# Editing a minibinder against a Halieaceae acyl-CoA thioesterase

The target is an acyl-CoA thioesterase from Halieaceae, or possibly one domain of it. The binder has 78 residues.

Target sequence: MPAFETTIKPRFYETDGLGHISNTVIPAWFEIGRTEFLQSLAGGPGARRRVWLTASIQIDYVAETFYGSDVSVRVTDVKVGNTSLTLFGELWQDGKLTARGSSVLVHMAGEGGGKAPVPDDIREAIAAQFA

Starting binder: HRSRPLRGRLRIKHERNPDGSPRFDVVIGLVMDEPPSDEFVAREKRFMRRYLEREYGAAARNGDVHIDVEYRLAADLQ

Co-folded model of the target and the binder:
């Protein structure tokens, strides 16, 4: 059971013209899931004030994703470092896994600042959600 | 020929050049039943650059962006 899930309705313009979702759309869908997940962790004012730099993204495309059915974007695990989070995610459609991904997000001390420790409230929220 | 990928992977790394300017290294790995056309490869790179600009803003728009598209034929795999 995923710790976080959101639903995306594919658009036909996101296809190759034949109903297959283009692989270049998939990173954007994972990004939607990350953004909503991080917002869900804040629980109140201040979520949008934290700056996360996406240092890396890795995606494995394991099956095709199609227009015509909703897609579940899931965050399945989070590893918490000193200044970073590693988020693990999946895409599911019609009961089938279509993509698996991970991303490393670095907490920044503001627009021009260096790395900063992951805030304690974020650490606690992640621990509560993935316990 | 047909350029629809069967499977694949994507890696994006956001790094810094020695002078501190932003650098992006992207590898798009595809498993295909036929070699991709030049047009398909160019389109993949164009869409990836658009994604990077949305995700990273000015850093990607003005930064050092390297996108490599690699493919393997399904017939060459077991």
């Amino acid at each position: 059971m995923p710790a976080f899930e959101t639903t995306i309705k594919p658009r036909f313009y996101e296809t190759d013209g034949l109903g297959h979702i283009s692989n270049t759309v998939i990173p954007a869908w994972f990004e939607i899931g990350r953004t909503e997940f991080l917002q869900s962790l804040a629980g109140g004012p201040g979520a949008r004030r934290r700056v996360w730099l996406t240092a890396s993204i890795q995606i494995d495309y394991v099956a095709e994703t199609f227009y015509g059915s909703d897609v579940s974007v899931r965050v399945t695990d989070v590893k918490v470092g000193n200044t970073s989070l590693t988020l693990f995610g999946e895409l599911w459609q019609d009961g089938k896994l279509t993509a698996r991904g991970s991303s490393v997000l670095v907490h920044m001390a503001g627009e021009g600042g260096g790395k900063a420790p992951v805030p304690d409230d974020i650490r606690e929220a992640i621990a509560a959600q993935f316990a | 020929h047909r350029s629809r990928p069967l499977r694949g992977r994507l890696r994006i790394k956001h790094e810094r050049n020695p002078d501190g300017s932003p650098r992006f290294d992207v590898v798009i790995g595809l498993v295909m039943d036929e070699p991709p056309s030049d047009e398909f490869v160019a389109r993949e790179k164009r869409f990836m650059r658009r994604y990077l600009e949305r995700e990273y803003g000015a850093a990607a728009r003005n930064g050092d962006v390297h996108i490599d598209v690699e493919y393997r034929l399904a017939a060459d795999l077991q």

The site comprises a target strand from L53 to Y61, a helical surface including T24, P27, A28 and E31, and loop residues such as H20 and E64. The binder pairs its first strand with the target's and rests its first helix alongside. All structures and binding effects here are computed, and none is measured in a laboratory.

## R4H/F47Y/R54N

What does R4H/F47Y/R54N do to the starting binder?

Prediction: Binding is essentially unchanged, so the start remains the running best. In a binder loop, H4 replaces arginine's salt bridge to target E64 with a hydrogen bond and still touches target H20. On the binder helix, Y47 keeps its contact with target T24, while N54 gives up only a marginal one.

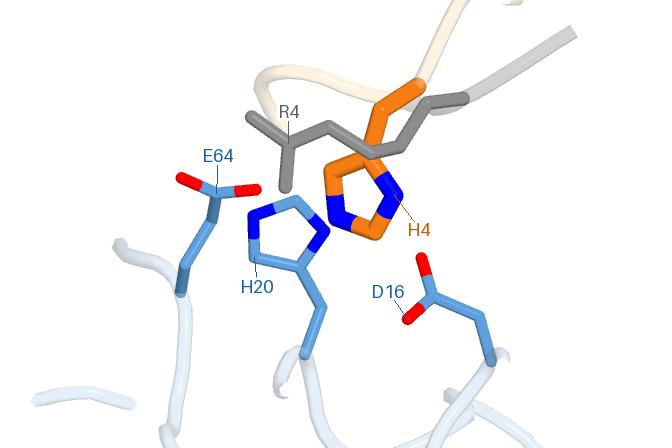
R4H near target D16, H20 and E64, with the old side chain gray, the new one orange and target residues blue. In every panel, a dashed line is a polar contact in that particular model; the discussion ignores those that don't recur across predictions.

## R11I/Y51K

How does R11I/Y51K fare?

Prediction: Binding is reduced. I11, on the binder strand, gains packing against target Q58. However, the helix's Y51 covers target P27, A28 and I57, whereas K51 reaches only P27, and neighboring helix contacts disappear. A charged, flexible chain is probably a poor substitute for a ring on this nonpolar patch.

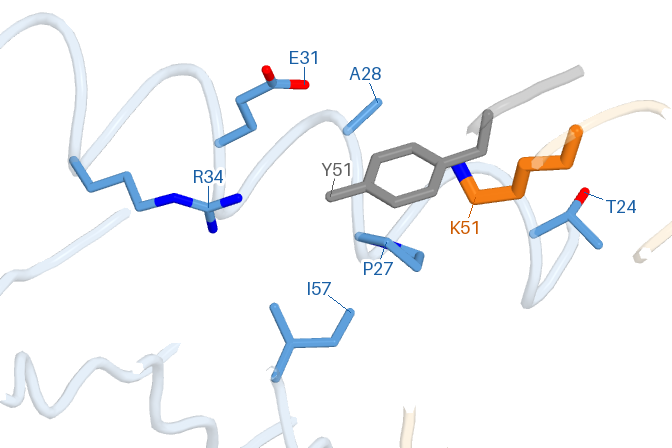
Y51K with target P27, A28 and I57.

## E55H/Y56F

What follows from E55H/Y56F?

Prediction: Binding is improved, and this candidate becomes the running best. Binder E55 forms a salt bridge with target R34 but lies near the like-charged target E31. H55 gives up the bridge and instead packs against and hydrogen-bonds to E31, plausibly relieving repulsion. F56 still rests on target T54 but lacks tyrosine's hydrogen bond to its backbone, and binder H14 gains such a bond. Either edit could be responsible.

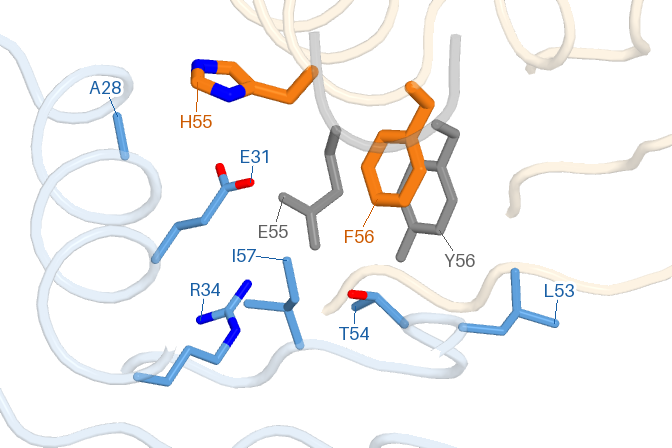
E55H/Y56F with target E31, R34 and T54.

## L10Y/I12F/K13W

What happens with L10Y/I12F/K13W on the binder strand?

Prediction: The candidate is inferior by the score. The pose shifts: position 10 pairs with target I57 instead of I59, and position 12 with target A55 instead of I57. W13 finds no lasting contact, and binder G8 and H14 lose their backbone pairing. The larger rings may not fit the original alignment.

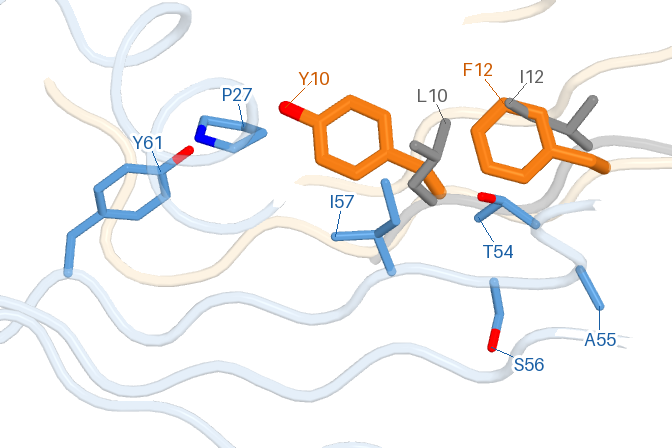
L10Y/I12F with target P27, A55 and I57, the old binder laid onto the new pose.

## R9Y/I12G/F47Y

Where does R9Y/I12G/F47Y lead?

Prediction: Binding is greatly reduced. Binder G12 keeps the backbone hydrogen bond to target I57 but has no side chain to pack against it. Y9 and Y47 make much the same contacts as their predecessors, so the likeliest cause is glycine, which also tends to destabilize strands.

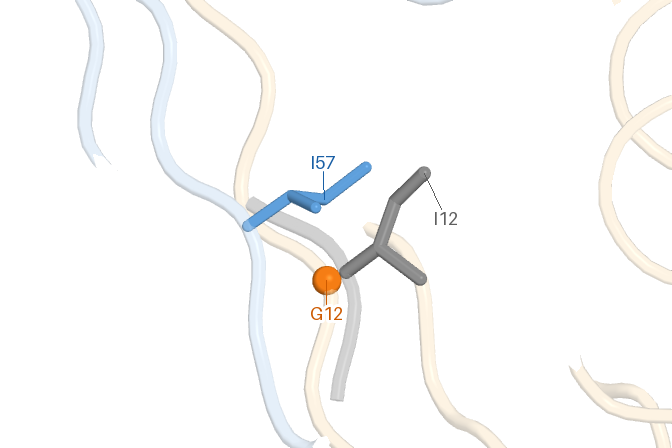
I12G beside target I57.

## L10V/R11H/H55I

How does L10V/R11H/H55I compare with the running best?

Prediction: These edits are expected to weaken binding. Binder L10 packs against target P27, I59 and Y61, but the shorter valine packs only against Y61. H11, like the arginine before it, grazes the target strand. I55 cannot hydrogen-bond to target E31, so losses at both 10 and 55 may contribute.

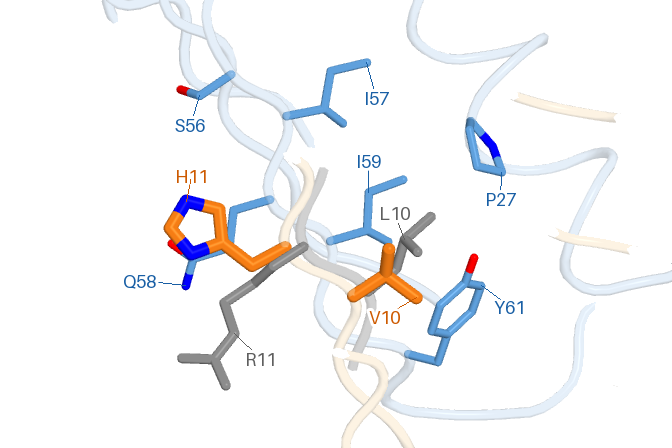
L10V/R11H with target P27, Q58, I59 and Y61.

## L10M/F47M

What is the effect of L10M/F47M?

Prediction: Binding stays about level, and the running best stands. Methionine, long and nonpolar, reproduces binder L10's contacts with target P27, I59 and Y61. M47 only brushes target T24, suggesting that a ring there is dispensable.

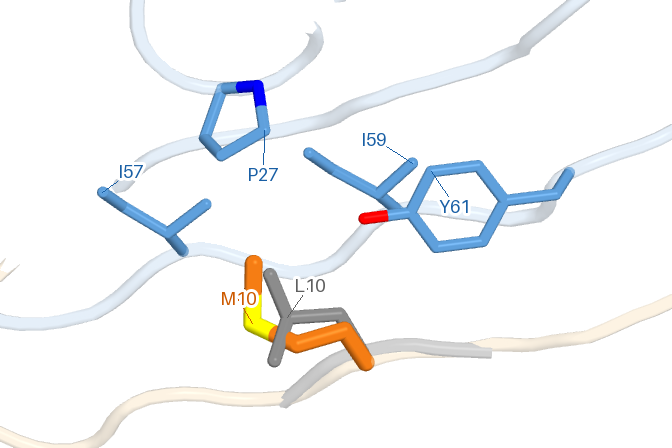
L10M with target P27, I59 and Y61.

## R4E/I12E/F47Y

What comes of R4E/I12E/F47Y?

Prediction: Binding is sharply reduced. The binder cannot be placed reliably, so its new contacts are unknown. In the old pose, E4 would face the like charge of target E64, and E12 would put a charge against nonpolar target I57. Either could be costly.

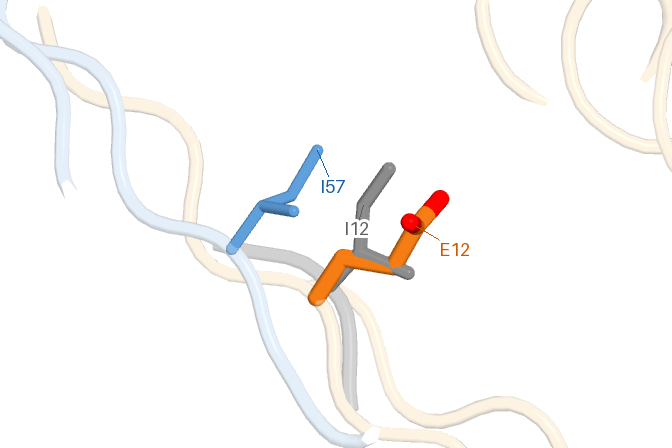
I12E with target I57.

## R2V/Y51F

How does the binder respond to R2V/Y51F?

Prediction: The score shows no clear difference, and neither edit is kept. V2 loses only a faint contact with target H20. F51 retains packing on target P27 and A28 and also reaches I57, suggesting that the ring matters more than tyrosine's hydroxyl.

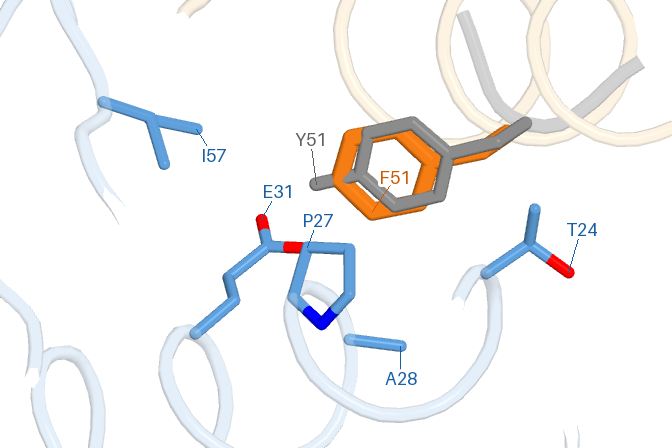
Y51F with target P27, A28 and I57.

## R2P/S3R

What about R2P/S3R, near the binder's N-terminus?

Prediction: Binding is effectively unchanged, leaving the running best in place. Neither new residue holds onto the target, and the old pair offers only R2's glancing contact with target H20.

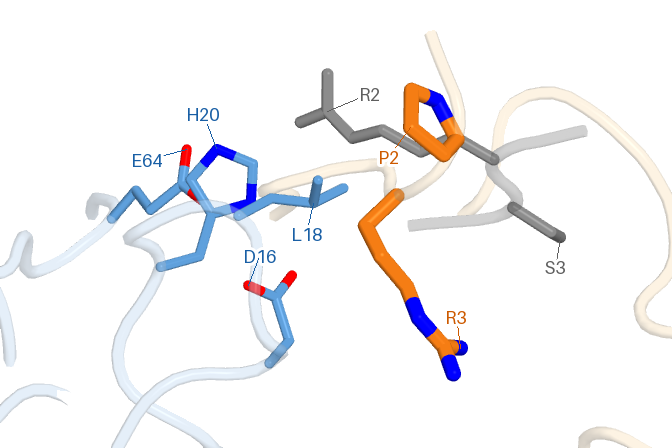
R2P/S3R with target D16, H20 and E64.

## F47D/N62Q/H66E

What does F47D/N62Q/H66E bring?

Prediction: The candidate is superior by the score and becomes the running best. Binder D47 touches target T24 just as phenylalanine does. Q62, in the binder's second helix, and E66, in its third strand, lie off the interface like their predecessors. The contacts do not explain the gain, and no single edit can be credited.

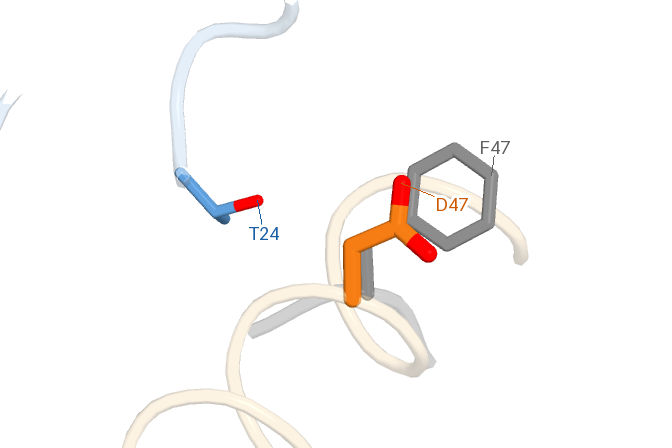
F47D beside target T24.

## R4Q/G8L/F56T

How does R4Q/G8L/F56T turn out?

Prediction: Binding is much reduced. Binder Q4 loses arginine's contacts with target H20 and E64, and the small T56 no longer reaches target T54. L8 keeps its backbone pairing with target Y61 and adds packing there, but binder L10 loses its own contact with that ring. Each edit may share the blame.

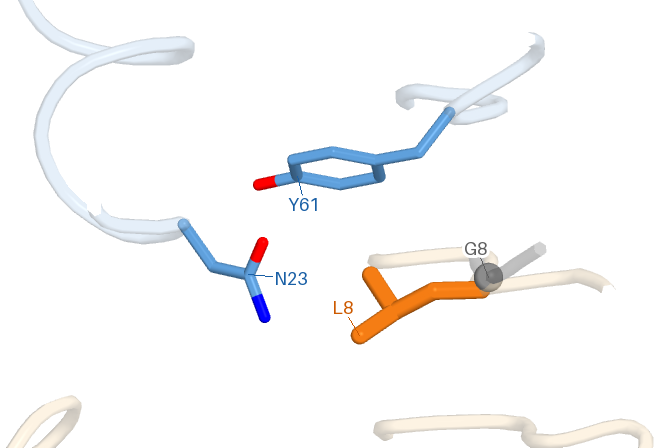
G8L with target N23 and Y61.

## P5R/R9Y/R11F

What results from P5R/R9Y/R11F?

Prediction: Binding is about the same, so the edits are not carried forward. Binder R5 gains packing against target N23 and Y61, while F11 loosens the contact with target Q58. Y9, like arginine, only skims the target strand. These positions appear permissive, although small effects could cancel.

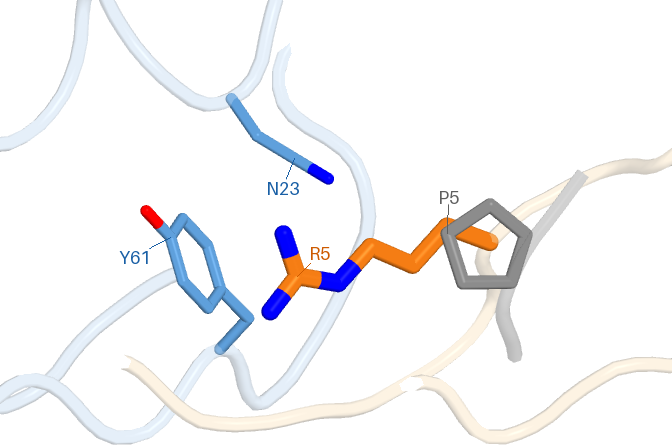
P5R with target N23 and Y61.

## L6M/L30A/Y51R

How does L6M/L30A/Y51R perform?

Prediction: The edits are expected to weaken binding substantially. Binder R51 leaves target P27 and A28 for T24, and binder L10, H14 and F56 each lose packing. M6 remains peripheral. Losing the ring at 51 is a plausible cause, though L30A, away from the target, might disturb the binder's own fold.

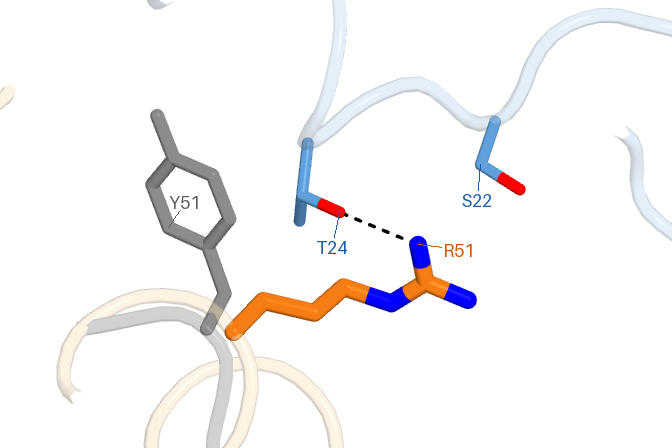
Y51R with target S22 and T24, the old binder laid onto the new pose.

## H14L/M48E

What does H14L/M48E change?

Prediction: Binding is strongly reduced. Binder L14 preserves packing on target L53 and A55, but its side chain cannot make histidine's hydrogen bond to the backbone of target T54. On the helix, E48 loses methionine's contact with target T24. The two losses cannot be separated.

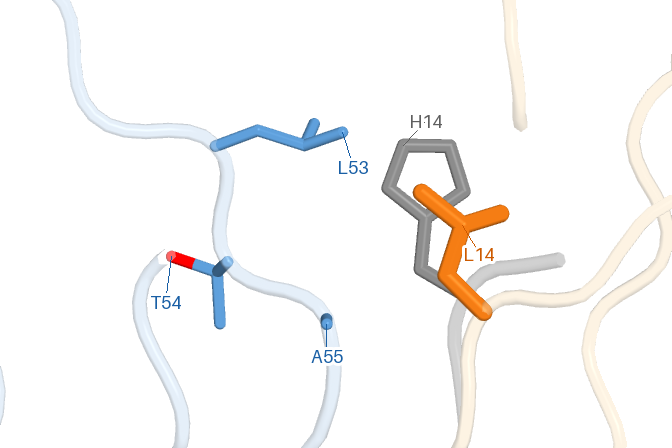
H14L with target L53, T54 and A55.

## L10T/H55K

Where does L10T/H55K leave the design?

Prediction: Binding is roughly unchanged, and the running best holds. Binder T10 keeps backbone pairing with target I59 but loses leucine's packing. K55 forms a salt bridge with target E31 and a hydrogen bond to target T54, despite lying near the like-charged target R34. Gains at 55 may offset losses at 10.

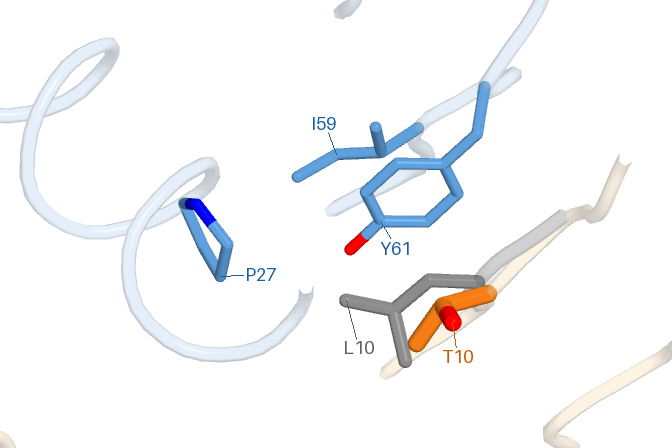
L10T with target P27, I59 and Y61.

## What this target wants from a binder

The overall best design carries F47D/E55H/Y56F/N62Q/H66E. It has a confidently modelled interface and is predicted to bind more strongly than the start.

Final binder: HRSRPLRGRLRIKHERNPDGSPRFDVVIGLVMDEPPSDEFVAREKRDMRRYLERHFGAAARQGDVEIDVEYRLAADLQ

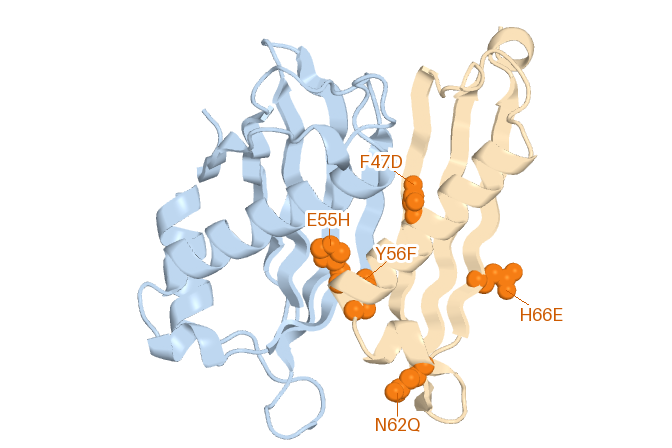
The whole final complex, with the target pale blue, the binder pale orange and side chains that differ from the start as orange spheres.

The predictions favor a binder strand whose positions 8, 10, 12 and 14 pair with target Y61, I59, I57 and A55. Leucine or methionine suits position 10, isoleucine suits 12, and histidine at 14 supplies both packing and a hydrogen bond. In the preceding loop, arginine or histidine at 4 can engage target E64.

On the binder helix, they favor an aromatic ring at 51 over target P27 and A28, and a hydrogen-bond donor at 55, such as histidine or perhaps lysine, facing target E31. The best design also rests M48 on target T24 and F56 on target T54, while position 47 accepts varied side chains.

Because edits come in groups, these preferences are inferences. The predictions argue against glycine or glutamate at binder position 12, several bulky rings together at 10, 12 and 13, a positive charge at 51, and edits that strip the contacts from 4, 14, 48 or 56.